# Design review: a minibinder against an alphaproteobacterial substrate-binding protein

Target sequence: MEPFQSRGRLIAGVSFDIPGMGYKDPRTGALSGFEIGVAKAVGEKLVGSADRVDFVQVKDQERIAEIDCGDVDMVVSQLTITPDRAEQVDFSIPYCTTREGILVPAGSPIARFEDLGGRRIAVTRGSVSLRRMTAALPSLPGATLVLTDLSVGNLEAVEAGQADAASNDMINLTMLRMGTGRPEAFTLIDIGARFDPKPFGIAVKKGSPGFVALLNEAIGVMTADGTIHKLLDAAIASFGNVG

Starting binder sequence: MTYKEKVEELIDNAKTEEDIEEADKVYEQMREMLLSGNLSKEDQKMVLELINEYALFYMLRFVER

The target is a transporter substrate-binding domain-containing protein from Alphaproteobacteria, possibly a single domain of it. The site combines a strand and its flanking loops (I93 to R99), a helical stretch from M170 to M178, and a mostly helical stretch from G220 to I236.

The 65-residue binder starts with helix 2 against target A224, D225 and H229, while helix 3 reaches all three parts of the site. Below, positions up to 65 are the binder's and higher numbers are the target's. Each design modifies the best one so far, called the parent. All structures are predicted, and every effect comes from comparing computed interfaces, not from measurement.

## 1. N52H and V63A

In helix 3, N52 hydrogen-bonds to the backbone of target P94 and rests on C96 and T97, while V63 touches T174 and M178. The predicted effect of the pair is favorable for binding, and both changes are kept.

H52 lies along P94 through T97 and hydrogen-bonds to the Y95 backbone, while A63 retains only M178. The ring's broader coverage of the strand may explain the gain, but neither change is tested alone.

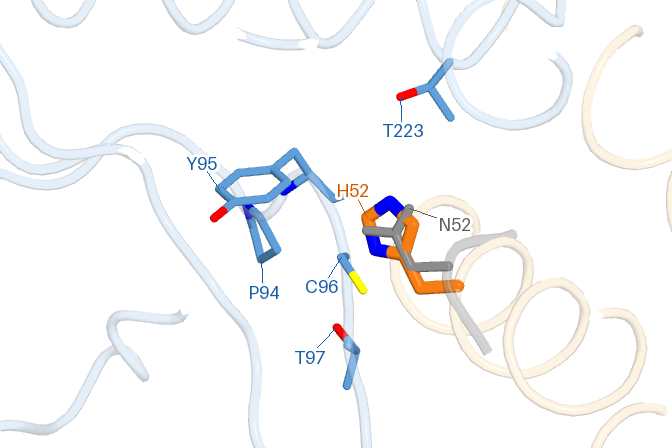
N52H, with the old side chain gray, the new one orange, and target P94, Y95, C96, T97 and T223 blue. These views use one predicted model apiece and draw its polar contacts as dashes; the description keeps to bonds found in a majority of the models.

## 2. L56Y

Binder L56 sits against target T98 and R99, at the end of the strand. Tyrosine here lowers predicted affinity, so leucine stays.

Y56 keeps those neighbors, adds M170 and hydrogen-bonds to D190, but binder L60 loses M170 and A63 loses M178. The larger ring may win its contacts at the expense of packing farther along the helix.

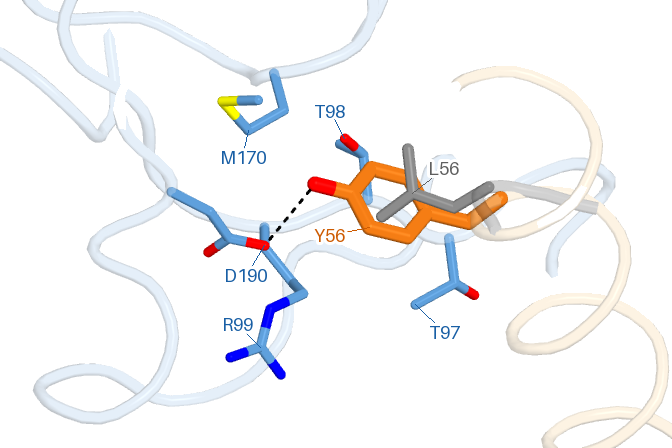
L56Y beside target T98, R99, M170 and D190.

## 3. Y58I

Binder Y58 contacts target H229, D233 and I236, and hydrogen-bonds to D233. Modelled binding after Y58I is greatly reduced, and the parent stands.

The binder can no longer be placed reliably, leaving no new contacts to interpret. Isoleucine cannot hydrogen-bond to the aspartate, which is a plausible cause.

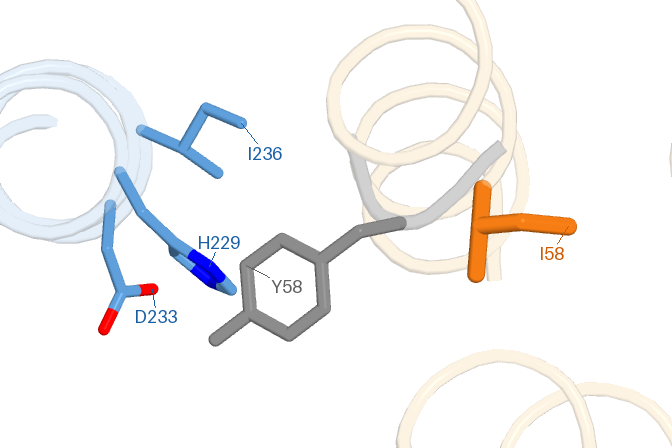
Y58I beside target H229, D233 and I236.

## 4. R31H

In helix 2, R31 hydrogen-bonds to the backbone of target A224 and lies against A224 and G226. With histidine here, engagement is expected to be severely impaired, so the change is dropped.

The prediction settles on no dependable arrangement. Histidine is shorter and mostly neutral, and may fail to reach this part of the target as arginine does.

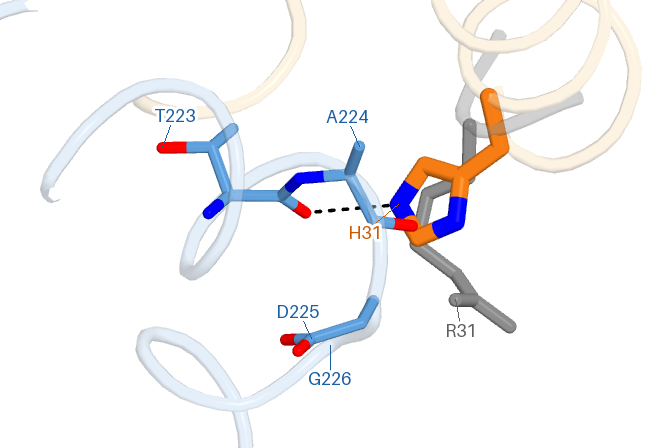
R31H near target T223, A224, D225 and G226.

## 5. Y58N

Asparagine replaces the tyrosine that spans target H229, D233 and I236. The computed effect is strongly favorable for binding, and this design becomes the parent.

N58 gives up I236 but keeps the H229 contact and the hydrogen bond to D233, and binder Y54 now meets H229. Set beside Y58I, this suggests that hydrogen bonding matters more than bulk here. The smaller side chain may also let Y54 settle against the target.

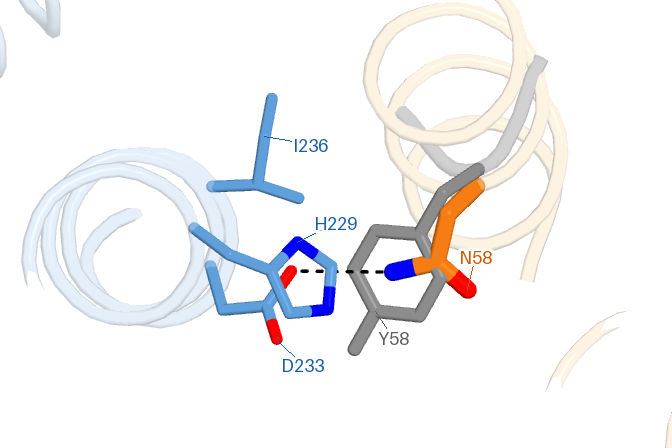
Y58N with target H229, D233 and I236.

## 6. L48F and Y54F

Binder L48 touches target T223, and Y54 touches H229. Changing both to phenylalanine sharply lowers predicted affinity, and neither change is kept.

F48 adds I93, but F54 has no lasting target contact and N58 stops packing against H229. H52 trades its hydrogen bond to T97 for bonds to T223 and the P94 backbone. Either added bulk at 48 or the missing hydroxyl at 54 could drive this rearrangement.

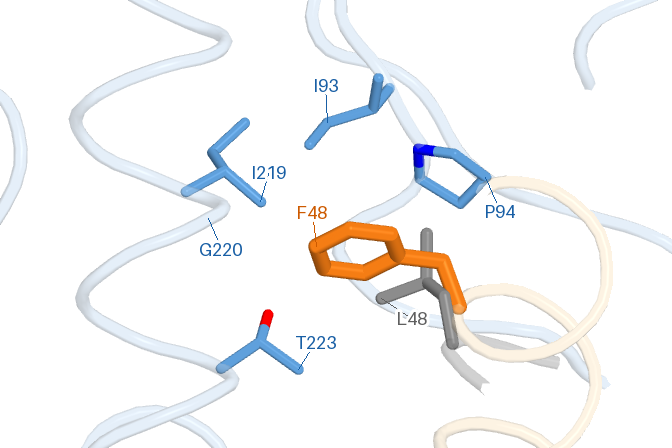
L48F among target I93, P94, G220 and T223.

## 7. L34V and N58Q

Binder L34 rests on target A224, while N58 contacts H229 and hydrogen-bonds to D233. Predicted binding after these changes is much reduced, so the parent is retained.

V34 still reaches A224, but Q58 only grazes H229 and lacks the D233 bond. Binder Y27 gains a hydrogen bond to H229, while H52 loses T97. Glutamine may be too long to position its amide as asparagine does, though valine, a poorer helix former, could share the blame.

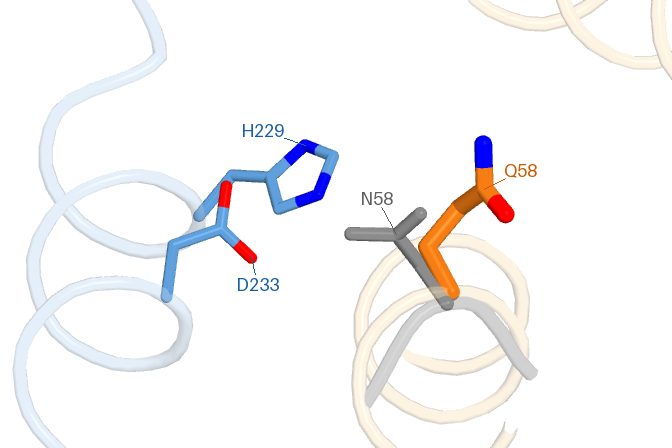
N58Q facing target H229 and D233.

## 8. Y54Q

Binder Y54 leans on target H229. If the binder takes on glutamine here, its engagement is predicted to suffer badly, and tyrosine stays.

No trustworthy placement of the binder emerges. A flexible amide probably cannot replace the broad ring that tyrosine offers the histidine.

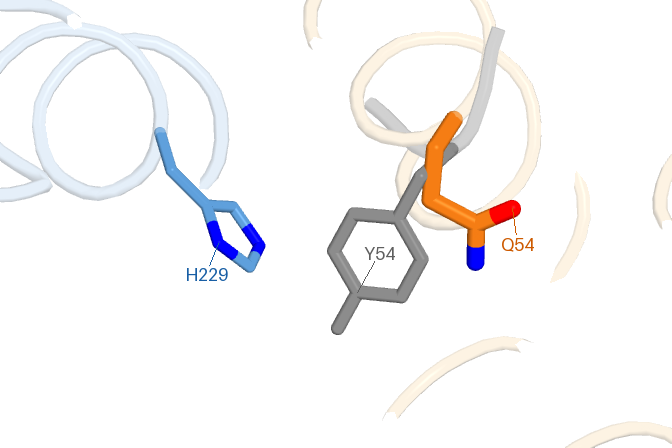
Y54Q beside target H229.

## 9. R31G

This change removes the side chain that touches target A224 and hydrogen-bonds to its backbone. The modelled effect is strongly unfavorable for binding, and arginine remains.

G31 hardly reaches A224. The losses extend to helix 3, where H52 loses its bond to T97, Y54 leaves H229 and L56 leaves R99. Lost reach, perhaps with a loosening of helix 2 by glycine, may unsettle the whole interface.

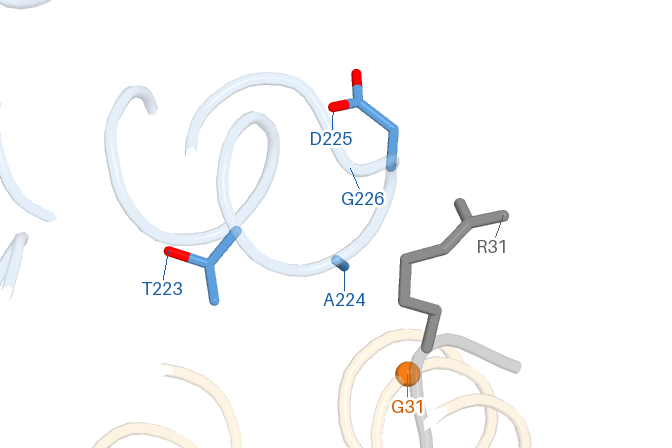
R31G near target T223 through G226.

## 10. Y54L

Leucine replaces the binder tyrosine that rests against target H229. This lowers computed affinity, and the change is set aside.

L54 makes no persistent target contact, and the binder shifts. Its I11 meets R99 and its D12 forms a salt bridge there, but L34 leaves A224, I51 leaves T223 and H52 loses its bond to T97. Hydrophobicity alone at 54 seems insufficient to hold the original placement.

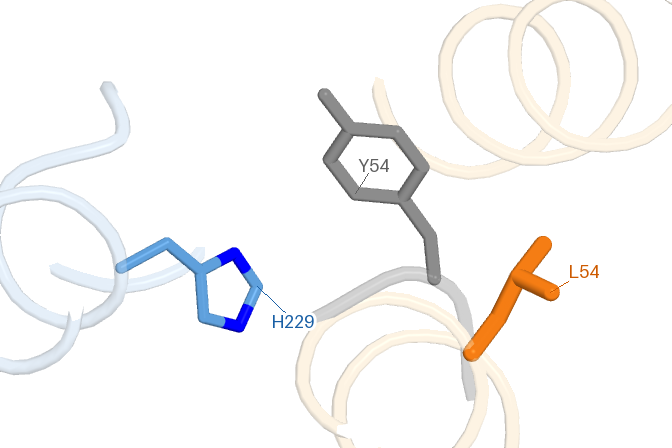
Y54L next to target H229.

## 11. A55M

Binder A55, in helix 3, only brushes target H229 and L232. Predicted binding after A55M is improved, and the change is carried forward.

M55 packs against both residues, and binder Y27 and N58 gain hydrogen bonds to H229, although N58 loses its packing there. The longer, flexible side chain probably fills space that alanine leaves empty.

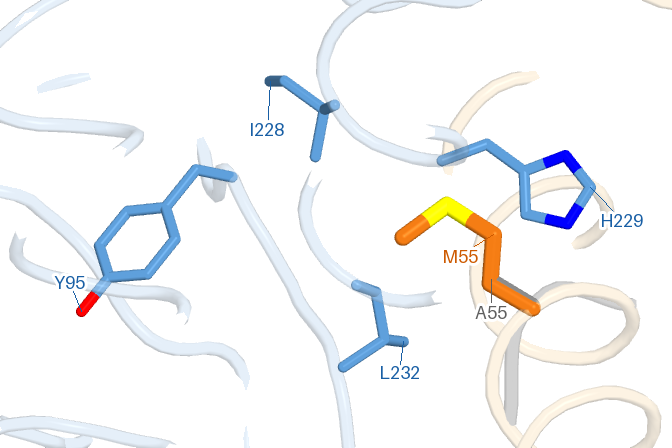
A55M among target Y95, I228, H229 and L232.

## 12. M59F

Binder M59 occupies a largely hydrophobic patch formed by target I171, T174, L232 and I236. With phenylalanine, engagement is expected to be roughly preserved, and the parent keeps methionine.

F59 holds the same contacts and adds M175, while M55 loses L232. The patch appears to accept either large nonpolar residue, with the gain and loss perhaps cancelling.

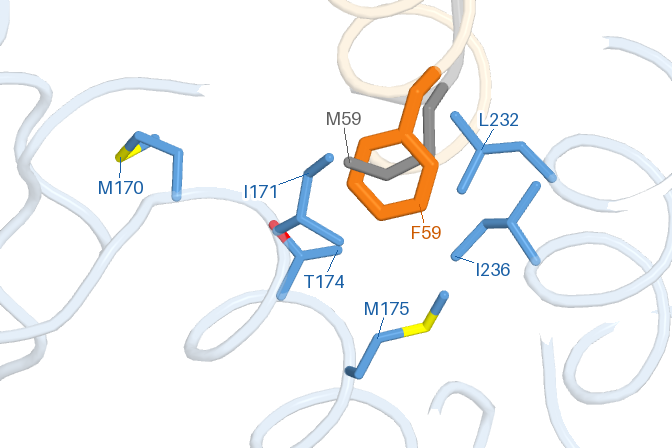
M59F among target I171, T174, M175, L232 and I236.

## 13. H52V

Binder H52 covers target P94 through T97 and hydrogen-bonds to both the backbone and side chain of T97. The predicted effect of valine is strongly unfavorable for binding, so histidine stays.

The complex has no reliable predicted geometry. Valine's short, nonpolar side chain presumably can neither span the strand nor satisfy its polar groups.

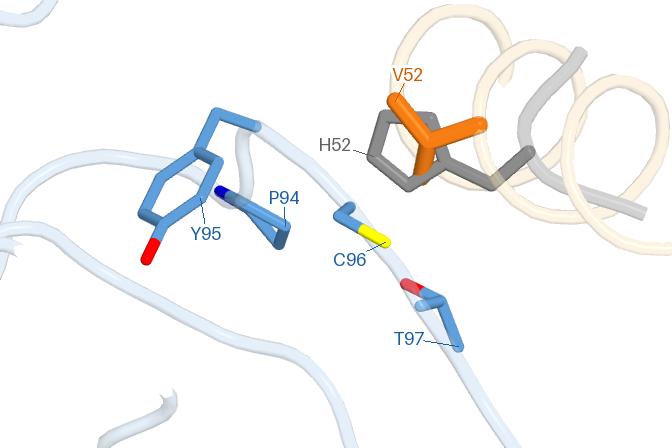
H52V along target P94, Y95, C96 and T97.

## 14. E21R

Binder E21, in helix 2, has no consistent contact with the target. Reversing its charge leaves predicted affinity about the same, and the change is not adopted.

R21 also stays clear of the target, which probably explains the indifference.

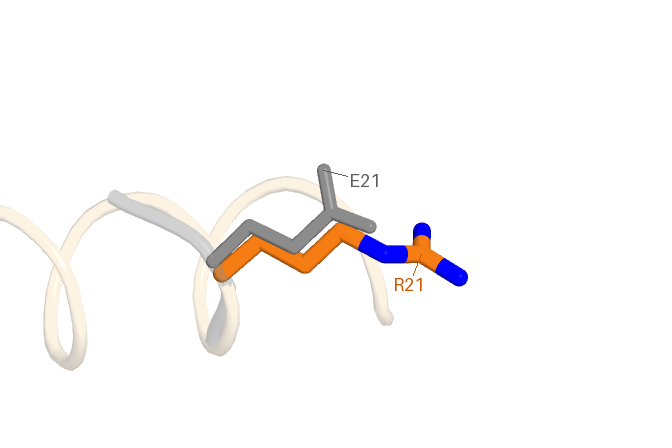
E21R, with no target residue close enough to be drawn.

## 15. R31K, Q44V, L48E and F62K

Binder R31 touches target A224 and bonds to its backbone, Q44 has no regular target partner, L48 rests on P94 and T223, and F62 skims I236. Modelled binding after the four changes is improved, and all pass into the parent.

K62 forms a salt bridge with D233. K31 keeps the A224 contact without the hydrogen bond, V44 stays off the interface, and E48 only grazes I93, G220 and T223. Y27 loses its bond to H229. The new charge pair is a plausible source of the gain, but no change is isolated.

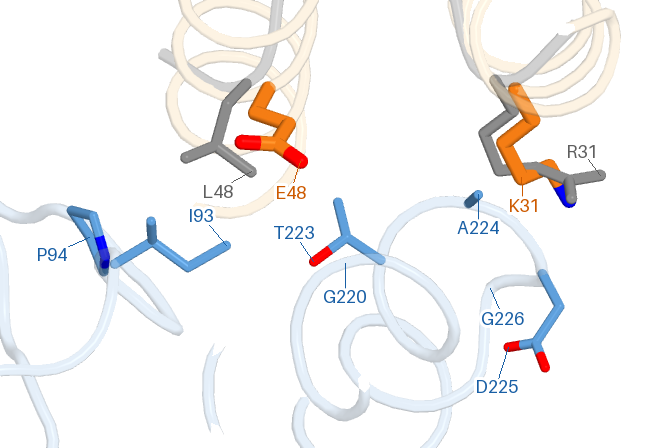
R31K and L48E with target I93, P94, G220, T223 and A224.

## 16. E22K and E48Q

Binder E22 makes no sustained target contact, and E48 lightly touches I93, G220 and T223. With both changed, engagement is predicted to stay about level, so the parent stands.

K22 remains off the interface, and Q48 keeps the same faint contacts. Charge seems to matter little at these positions, although opposing effects could cancel.

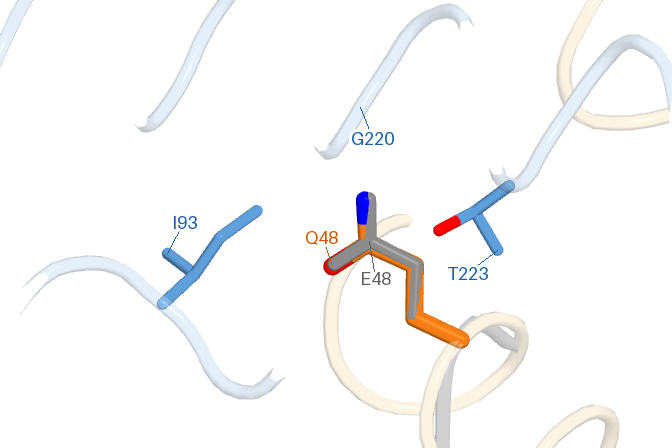
E48Q near target I93, G220 and T223.

## The best design and what the target favors

Design 15 is the best overall, with predicted binding far better than the start and a confidently modelled interface. It carries R31K, Q44V, L48E, N52H, A55M, Y58N, F62K and V63A.

Final sequence: MTYKEKVEELIDNAKTEEDIEEADKVYEQMKEMLLSGNLSKEDVKMVEELIHEYMLFNMLRKAER

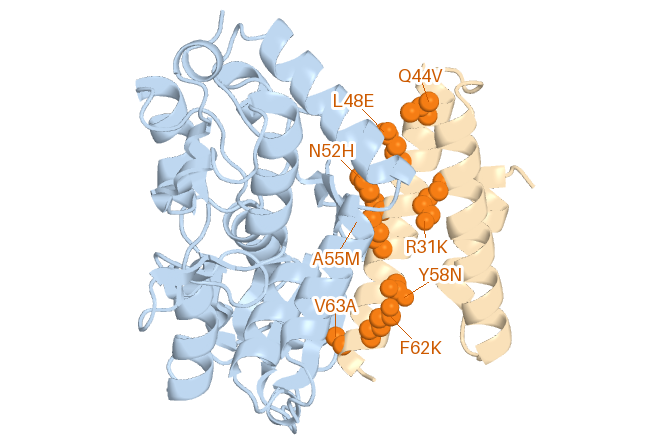
The final complex, with the target pale blue, the binder pale orange and side chains that differ from the start as orange spheres.

The predictions favor an interface carried mainly by helix 3. Histidine at 52 covers the target strand and bonds to T97, while a compact hydrogen-bond donor, asparagine, at 58 serves D233. Nonpolar side chains supply the packing: methionine at 55 against I228, H229 and L232, leucine at 56 against T98, R99 and I171, and methionine or phenylalanine at 59. At the helix end, K62 and E64 pair with target D233 and R177, though neither bridge is tested alone.

Tyrosine is preferred to every replacement tried at 54, even though it is not among the final design's steady contacts. On helix 2, the predictions favor a long, positively charged residue at 31, joining L34 and L35 around target A224.

They disfavor branched nonpolar residues at 52 and 58, histidine or glycine at 31, and tyrosine at 56. Positions 21 and 22 appear tolerant, as does 48 for glutamate or glutamine. A new contact is no guarantee of better predicted binding, particularly when the binder also loses its hold on T97, H229 or D233.